# Sequence changes in a minibinder directed at an HIT domain-containing protein

The target is a bacterial HIT domain-containing protein.

Target sequence: MSNYELHPQLAADCHPLGRMEISQLLLMDNALVPWFILVPDTDKREVFELDAEQQYLVQQEINALSGFLMARADVEKINLGALGNLVPQLHIHVIGRNSNDFCWPGPVWGEEQKTSWTEEAAEEISQQLATHLNGGLVNYTPSVSLRPKSQ

Starting binder sequence: MTEEEKLALARKAFRLFLEVIREVDAENKKKGKPPLTLQDVQALDIEFAPPGGMTLMAAIIKDPEATLAAVKRMREELKKRQEEEDEEDED

Structure prediction before any mutation:
């Protein structure tokens, strides 16, 4: 497993969810929208600098996350972006949007309104994603440790 | 064939497709040739599609046996093209 170090801002802003094919998977700590971030295992800063296999796999990862998001009742549209002006490490946002979300039709980037995910909610999203991807081609290895549900 | 067996075959075909891409890029690097572009990979996905599929990836879940066979043919055909290129350069 590659151990590319996350930029401190990404580490501070996100819940780690594990790994997909060639990317670390993060959940942005804003529960107002379901907001994934892929961080490919690379020191390249731009998508076009990746080799063909890497670009193909990143696209497959985006497609898998998009399918998961679109299967949710609260997602009508996917927003995609790689915005490296403040955090130059290559990272790709995959965001579920709907016409009633907090800033529709505007982009979520730069919005100050946010509500944190609880650890339990982030773990639930990770488990739901693992279940969804178990029937497909793209690997997902959750990083969240097992937590007994015993009360 | 069970759904579980079909998925296992589809995953095998997918992994082989990626392996072939890596093999071509490694050979290109050894020869000082440019690596495949994403457009090249997408063109292979179309060129080697099994009968009834628009692309390898479009067919892979529905007909994983045919897709795995198609990827194996792709591997052999690409190897043949590389060998033919080597012979021409030696002349």
């Amino acid at each position: 497993m590659s151990n590319y170090e996350l930029h401190p801002q990404l580490a501070a802003d996100c819940h780690p969810l594990g790994r997909m094919e060639i990317s670390q998977l993060l959940l942005m700590d804003n529960a107002l929208v379901p907001w994934f971030i892929l961080v490919p295992d690379t020191d390249k800063r731009e998508v076009f600098e990746l080799d063909a296999e890497q670009q193909y796999l990143v696209q497959q990862e985006i497609n898998a996350l998009s399918g998961f998001l679109m299967a949710r009742a609260d997602v009508e549209k996917i927003n995609l972006g790689a915005l490296g002006n403040l955090v130059p490490q290559l990272h790709i946002h995959v965001i579920g949007r709907n016409s009633n979300d907090f800033c529709w039709p505007g982009p979520v980037w730069g919005e100050e309104q946010k509500t944190s995910w609880t650890e339990e909610a982030a773990e639930e999203i990770s488990q739901q994603l693992a279940t969804h991807l178990n029937g497909g081609l793209v690997n997902y290895t959750p990083s969240v440790s097992l937590r007994p549900k015993s009360q | 064939m069970t759904e579980e067996e079909k998925l296992a075959l589809a995953r095998k075909a997918f992994r082989l497709f990626l392996e072939v891409i890596r093999e071509v890029d490694a050979e290109n690097k050894k020869k000082g040739k440019p690596p495949l572009t994403l457009q090249d990979v997408q063109a292979l996905d179309i060129e080697f599609a099994p009968p009834g599929g628009m692309t390898l990836m479009a067919a892979i879940i529905k007909d994983p046996e045919a897709t795995l066979a198609a990827v194996k043919r792709m591997r052999e055909e690409l190897k043949k093209r590389q060998e033919e290129e080597d012979e021409e350069d030696e002349d």

All structures and outcomes described here are computed predictions, unverified by measurement.

Trial 1. The mutation Ile61Met gives a gain in predicted affinity over the starting design. In the binder's third helix, methionine rests against target Leu137 as isoleucine does, and binder Met57 picks up a contact with target Tyr56. The longer, more flexible side chain may fit the leucine better. This variant becomes the reference, the best design so far, on which the next trial builds.

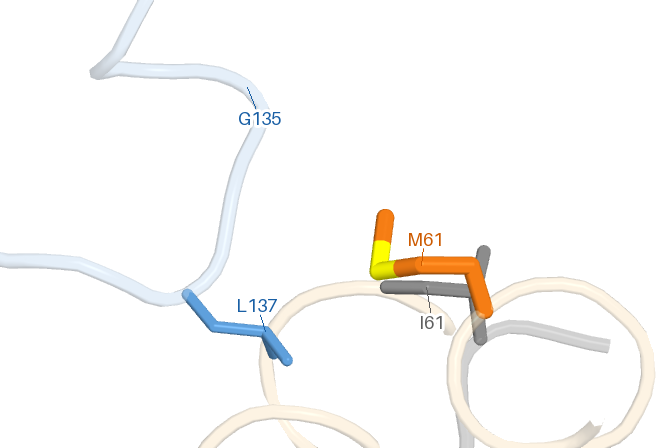
Ile61Met near target Gly135 and Leu137, with the old side chain in gray, the new one in orange and target residues in blue. Each close-up shows one of several predicted models, with close polar atoms joined by dashes; only those that persist from model to model count as bonds in the text.

Trial 2. Against the reference, Arg15Asp is predicted to make a far poorer binder. Arg15, in the binder's first helix, forms a salt bridge with target Glu21 and hydrogen bonds to target Asn139 and the backbone of Leu137. With aspartate, no reliable binding arrangement emerges. It is probably too short to reach these partners, and its charge may repel the glutamate. Arg15 stays.

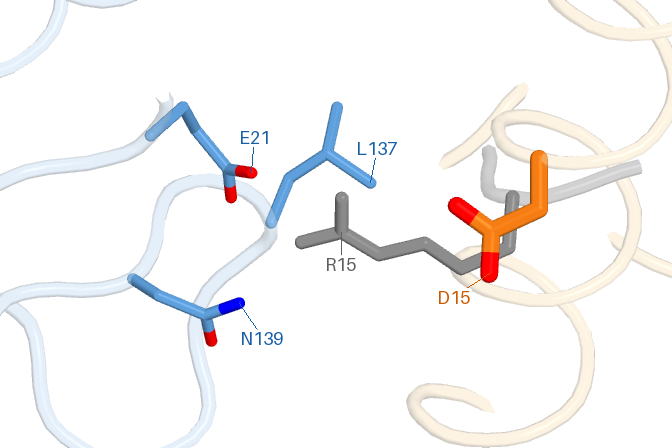
Arg15Asp with target Glu21, Leu137 and Asn139.

Trial 3. In the Phe14Met variant, modelled binding is severely impaired. Phe14, in the binder's first helix, lies against target Gln60 and Leu137, whereas the variant cannot be placed on the target with confidence. Methionine is also hydrophobic, which suggests that the breadth and rigidity of the ring matter here. The mutation is dropped.

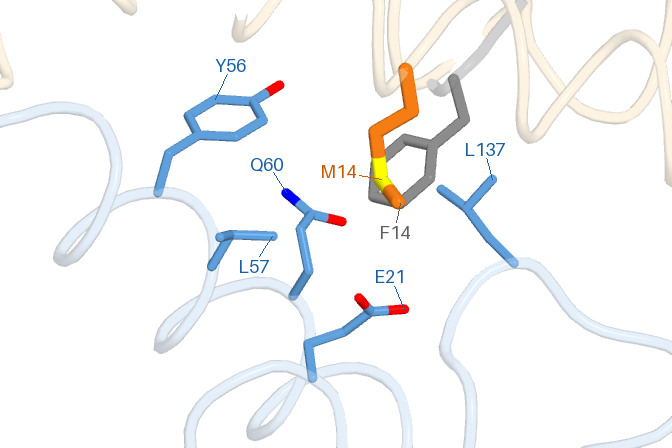
Phe14Met with target Tyr56, Leu57, Gln60 and Leu137.

Trial 4. Leu7Phe modifies the binder near the start of its first helix, and expected affinity falls sharply. The leucine covers Gly135 and Gly136, where a target helix gives way to a loop. The variant has no dependable bound structure. Glycines offer little but backbone, and a bulky ring may not fit against so shallow a surface. Leu7 is retained.

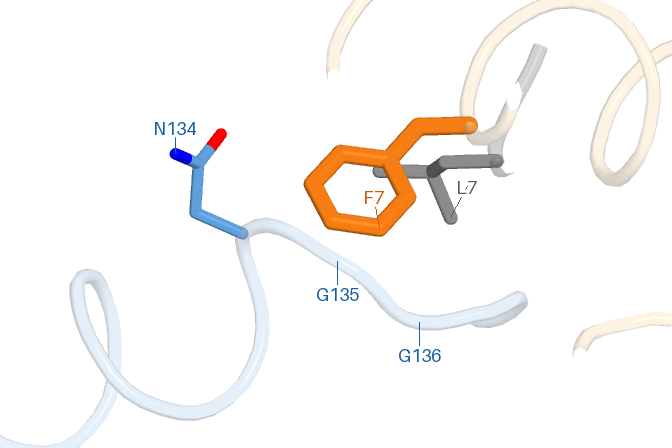
Leu7Phe with target Asn134, Gly135 and Gly136.

Trial 5. The computed interaction of the Arg15Ile/Ile21Val/Met57Glu variant loses much strength against the reference. Binder Ile15 makes none of the arginine's bonds, while Val21, further along the first helix, grazes target Glu53 as before. Binder position 57 exchanges target Tyr56 for Leu137, setting a charge beside a nonpolar group. Binder Arg11 leaves the backbone of target Asn134 for Glu21 and the Leu137 backbone, and binder Phe14 reaches target Tyr56, but these shifts do not compensate. Losing Arg15 is a likely cause, though the three effects cannot be separated. None is kept.

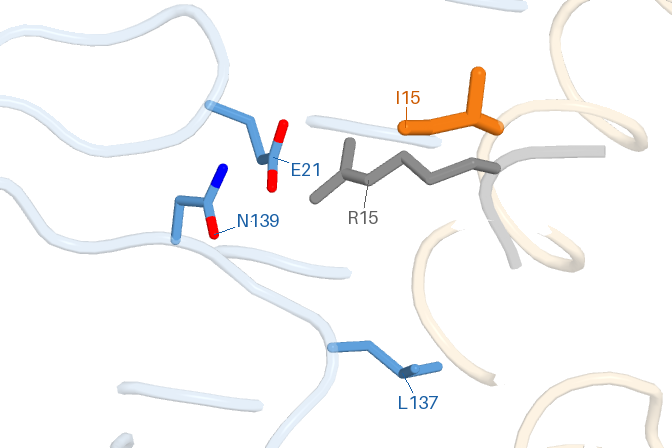
Arg15Ile with target Glu21, Leu137 and Asn139.

Trial 6. Lys31Arg/Met57Asn/Glu90Asp yields a gain in predicted affinity. Binder positions 31 and 90, in the first and fourth helices, keep their charges and have no lasting target contact before or after. At position 57, methionine packed against target Tyr56 gives way to an asparagine that only brushes target Tyr56 and Gln60. A small amide may suit their polar groups, but such light contacts do not establish which mutation helps. All three enter the reference.

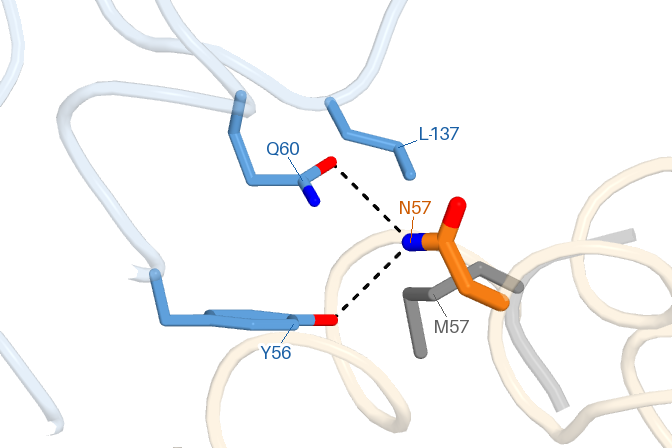
Met57Asn with target Tyr56, Gln60 and Leu137.

Trial 7. Relative to the reference, Arg15Gln/Asn57Met/Ala58Pro is predicted to leave a much poorer binder, with no well-defined position on the target. Glutamine lacks the charge for the salt bridge to target Glu21, and methionine undoes the preceding change beside target Tyr56. Binder Ala58 has no steady partner, but proline there may distort the third helix. Any of these could contribute, and the set is discarded.

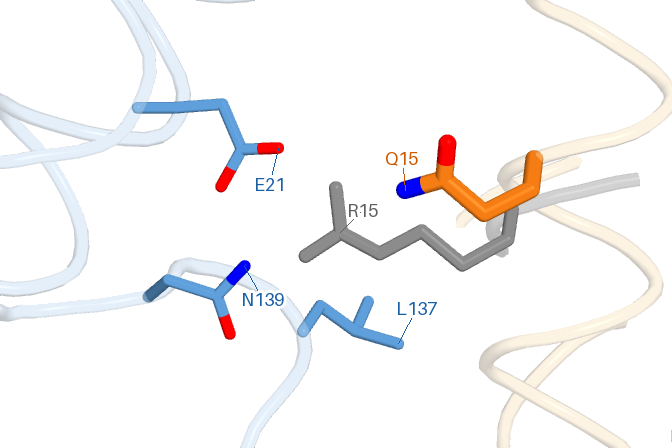
Arg15Gln with target Glu21, Leu137 and Asn139.

Trial 8. With Leu7Ile, modelled binding is essentially unchanged. Isoleucine keeps the contact with target Gly135 but not Gly136, and binder Arg11 loses its hydrogen bond to the backbone of target Asn134. An aliphatic side chain of leucine's size appears adequate despite these losses. The reference keeps Leu7.

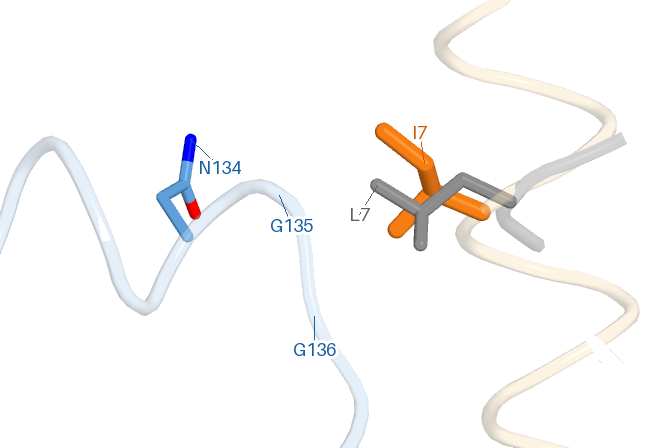
Leu7Ile with target Asn134, Gly135 and Gly136.

Trial 9. Ile60Met alters the binder's third helix, and expected affinity rises. Both side chains lie against target Leu137, so no new partner explains the gain. As at position 61, an unbranched chain may mould itself more closely to the leucine. Met60 is carried forward.

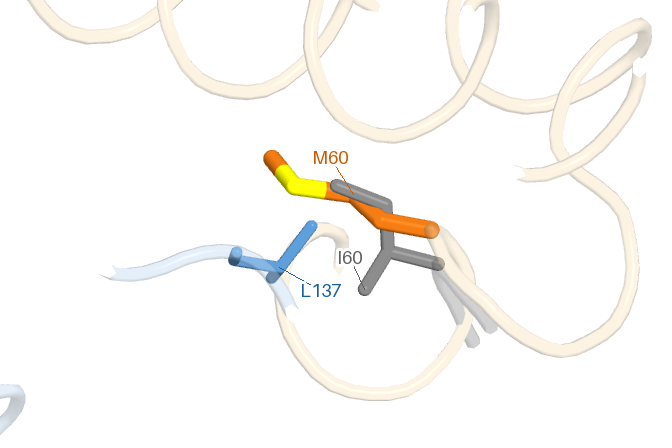
Ile60Met with target Leu137.

Trial 10. The computed interaction of the Asn28Arg variant is far weaker than that of the reference. Asn28, late in the binder's first helix, has no persistent target contact, yet the variant yields no trustworthy complex. The contacts do not explain this result. Asn28 stays.

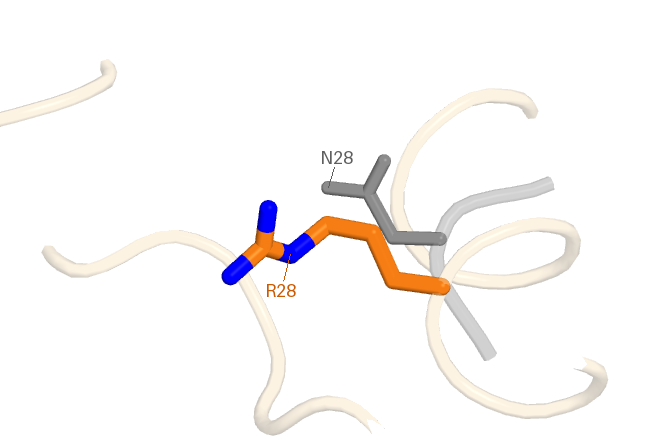
Asn28Arg, with no target residue near enough to be drawn.

Trial 11. Gln82Leu leaves predicted affinity about level with the reference. The position lies in the binder's fourth helix, where neither the amide nor its nonpolar replacement engages the target, which probably accounts for the indifference. The mutation is not adopted.

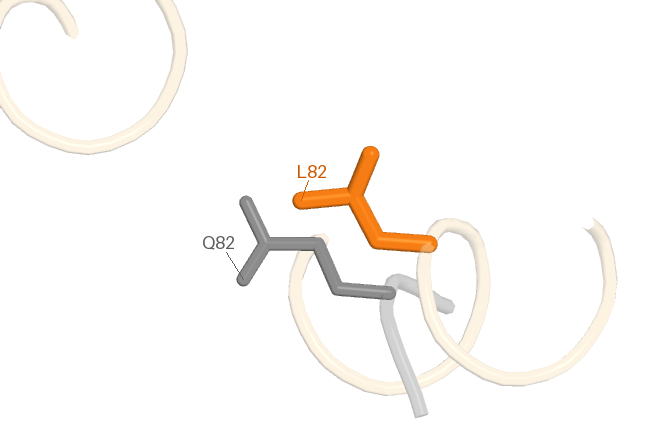
Gln82Leu, with no target residue close enough to show.

Trial 12. Against the reference, Arg11Lys/Leu38Phe/Gln82Leu is predicted to give a roughly equivalent binder. In the first helix, lysine preserves the hydrogen bond to the backbone of target Asn134, but gives up the one to Gly136 and the packing against Leu137. In the second helix, Phe38 covers target Gln55 and Tyr56 as leucine does. Binder position 82 remains out of contact, and binder Phe14 gains target Tyr56. The changes may each be mild or may offset one another. The reference stands.

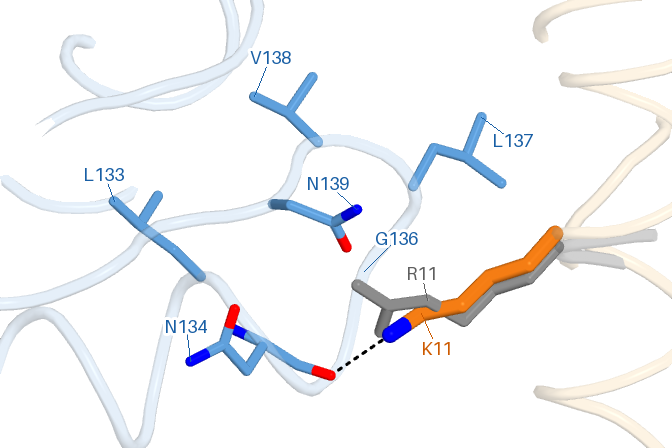
Arg11Lys with target Asn134, Gly136, Leu137 and their neighbours.

Trial 13. In the Lys30Ala variant, modelled binding is about the same. Neither residue, late in the binder's first helix, holds a contact with the target, so this positive charge seems dispensable for recognition. The mutation is not carried forward.

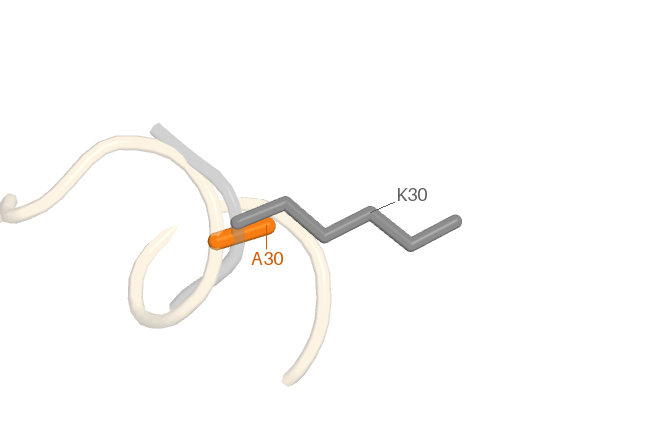
Lys30Ala, with no target residue near enough to appear.

Trial 14. Asn57Trp enlarges a side chain in the binder's third helix, and expected affinity falls steeply. In the present reference, Asn57 hydrogen-bonds to target Tyr56 and Gln60. Tryptophan replaces these bonds with packing against target Gln60 and Leu137, while binder Phe14 loses its contact with Gln60. The large ring seems both to remove a polar match and to disturb neighbouring packing. Asn57 is retained.

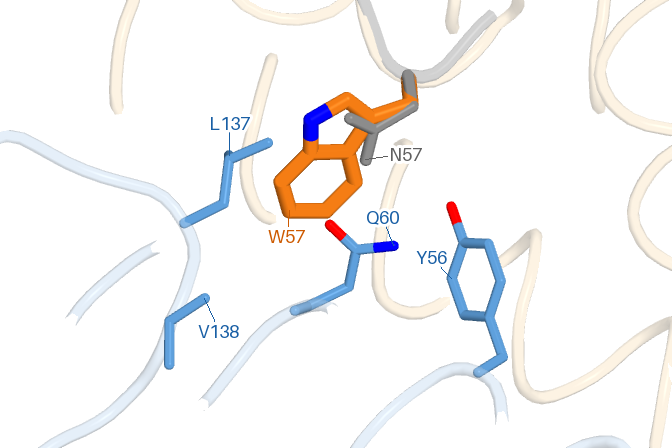
Asn57Trp with target Tyr56, Gln60, Leu137 and Val138.

Trial 15. The computed interaction of the Phe17Ser/Leu18Phe/Thr37Val variant loses a great deal of strength against the reference. In the binder's first helix, Ser17 abandons the ring's contact with target Tyr56, while Phe18 keeps target Tyr56 and Leu57 and adds Glu53. Binder position 37, in a loop, skims target Ala52 either way. Target Tyr56 also changes its hydrogen-bond partner from binder Asn57 to Asp45. Disturbed packing around the tyrosine is a plausible cause, although no single mutation can be blamed. All are dropped.

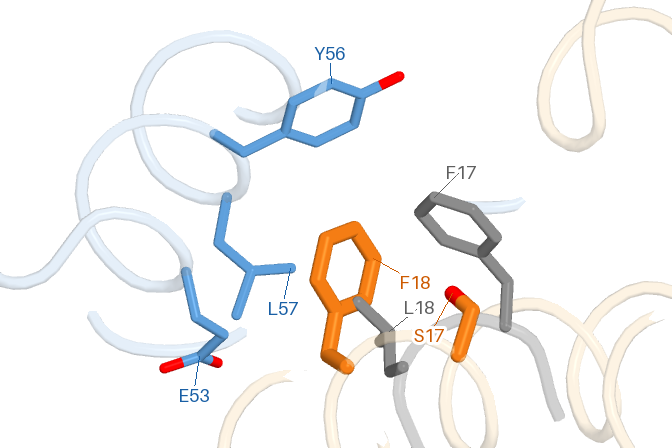
Leu18Phe and Phe17Ser with target Glu53, Tyr56 and Leu57.

Trial 16. Arg15Leu brings a large loss of predicted affinity. Leucine forfeits the salt bridge to target Glu21 and the hydrogen bonds to Asn139 and the Leu137 backbone, and finds no steady contact instead. Since leucine suits a helix well, the loss probably reflects the missing guanidinium group. The reference keeps Arg15.

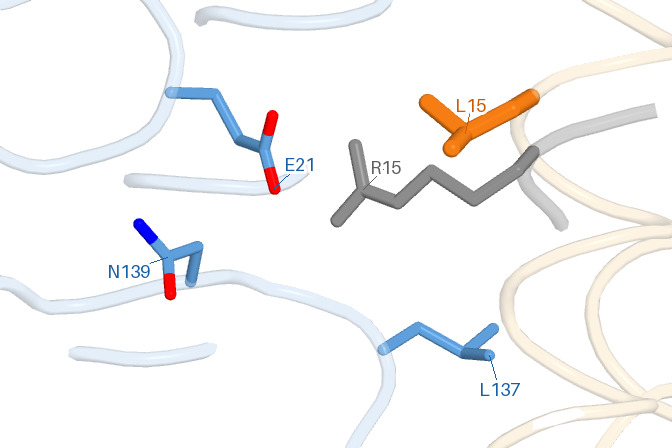
Arg15Leu with target Glu21, Leu137 and Asn139.

The best design overall is the reference from trial 9. It carries Lys31Arg/Met57Asn/Ile60Met/Ile61Met/Glu90Asp and is predicted to bind far better than the starting design, through a confidently modelled interface.

Final binder sequence: MTEEEKLALARKAFRLFLEVIREVDAENKKRGKPPLTLQDVQALDIEFAPPGGMTLNAAMMKDPEATLAAVKRMREELKKRQEEEDEEDDD

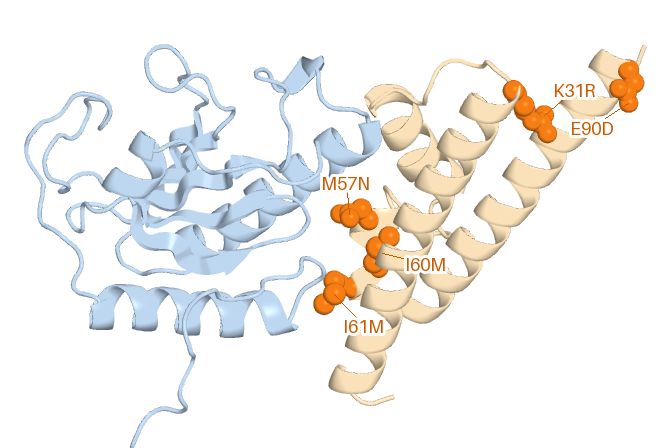
The final complex, with the target in pale blue, the binder in pale orange and the side chains that differ from the start as orange spheres.

The predictions favor a binder that surrounds target Tyr56 and Leu137 with nonpolar side chains and adds specific polar bonds nearby. Binder Phe17, Leu18, Leu38 and Val41 cover the tyrosine. The leucine is met by binder Phe14, where the ring is strongly preferred to methionine, and by positions 60 and 61, where methionine is preferred to isoleucine. Binder position 7 suits leucine or isoleucine against the target's glycine stretch.

Among the binder's polar residues, the predictions favor arginine at 15, bridging target Glu21, Asn139 and the Leu137 backbone; every variant lacking it fares far worse. A small amide at 57 suits target Tyr56 and Gln60. Binder Arg11 bonds to target backbone, where lysine may also serve, and binder Arg22, which no trial varies, pairs with target Glu53. The changes to avoid are replacing Arg15 or Phe14, placing large rings at 7 or 57, putting arginine at 28 and, less certainly, reshaping positions 17 and 18 or introducing proline into the third helix.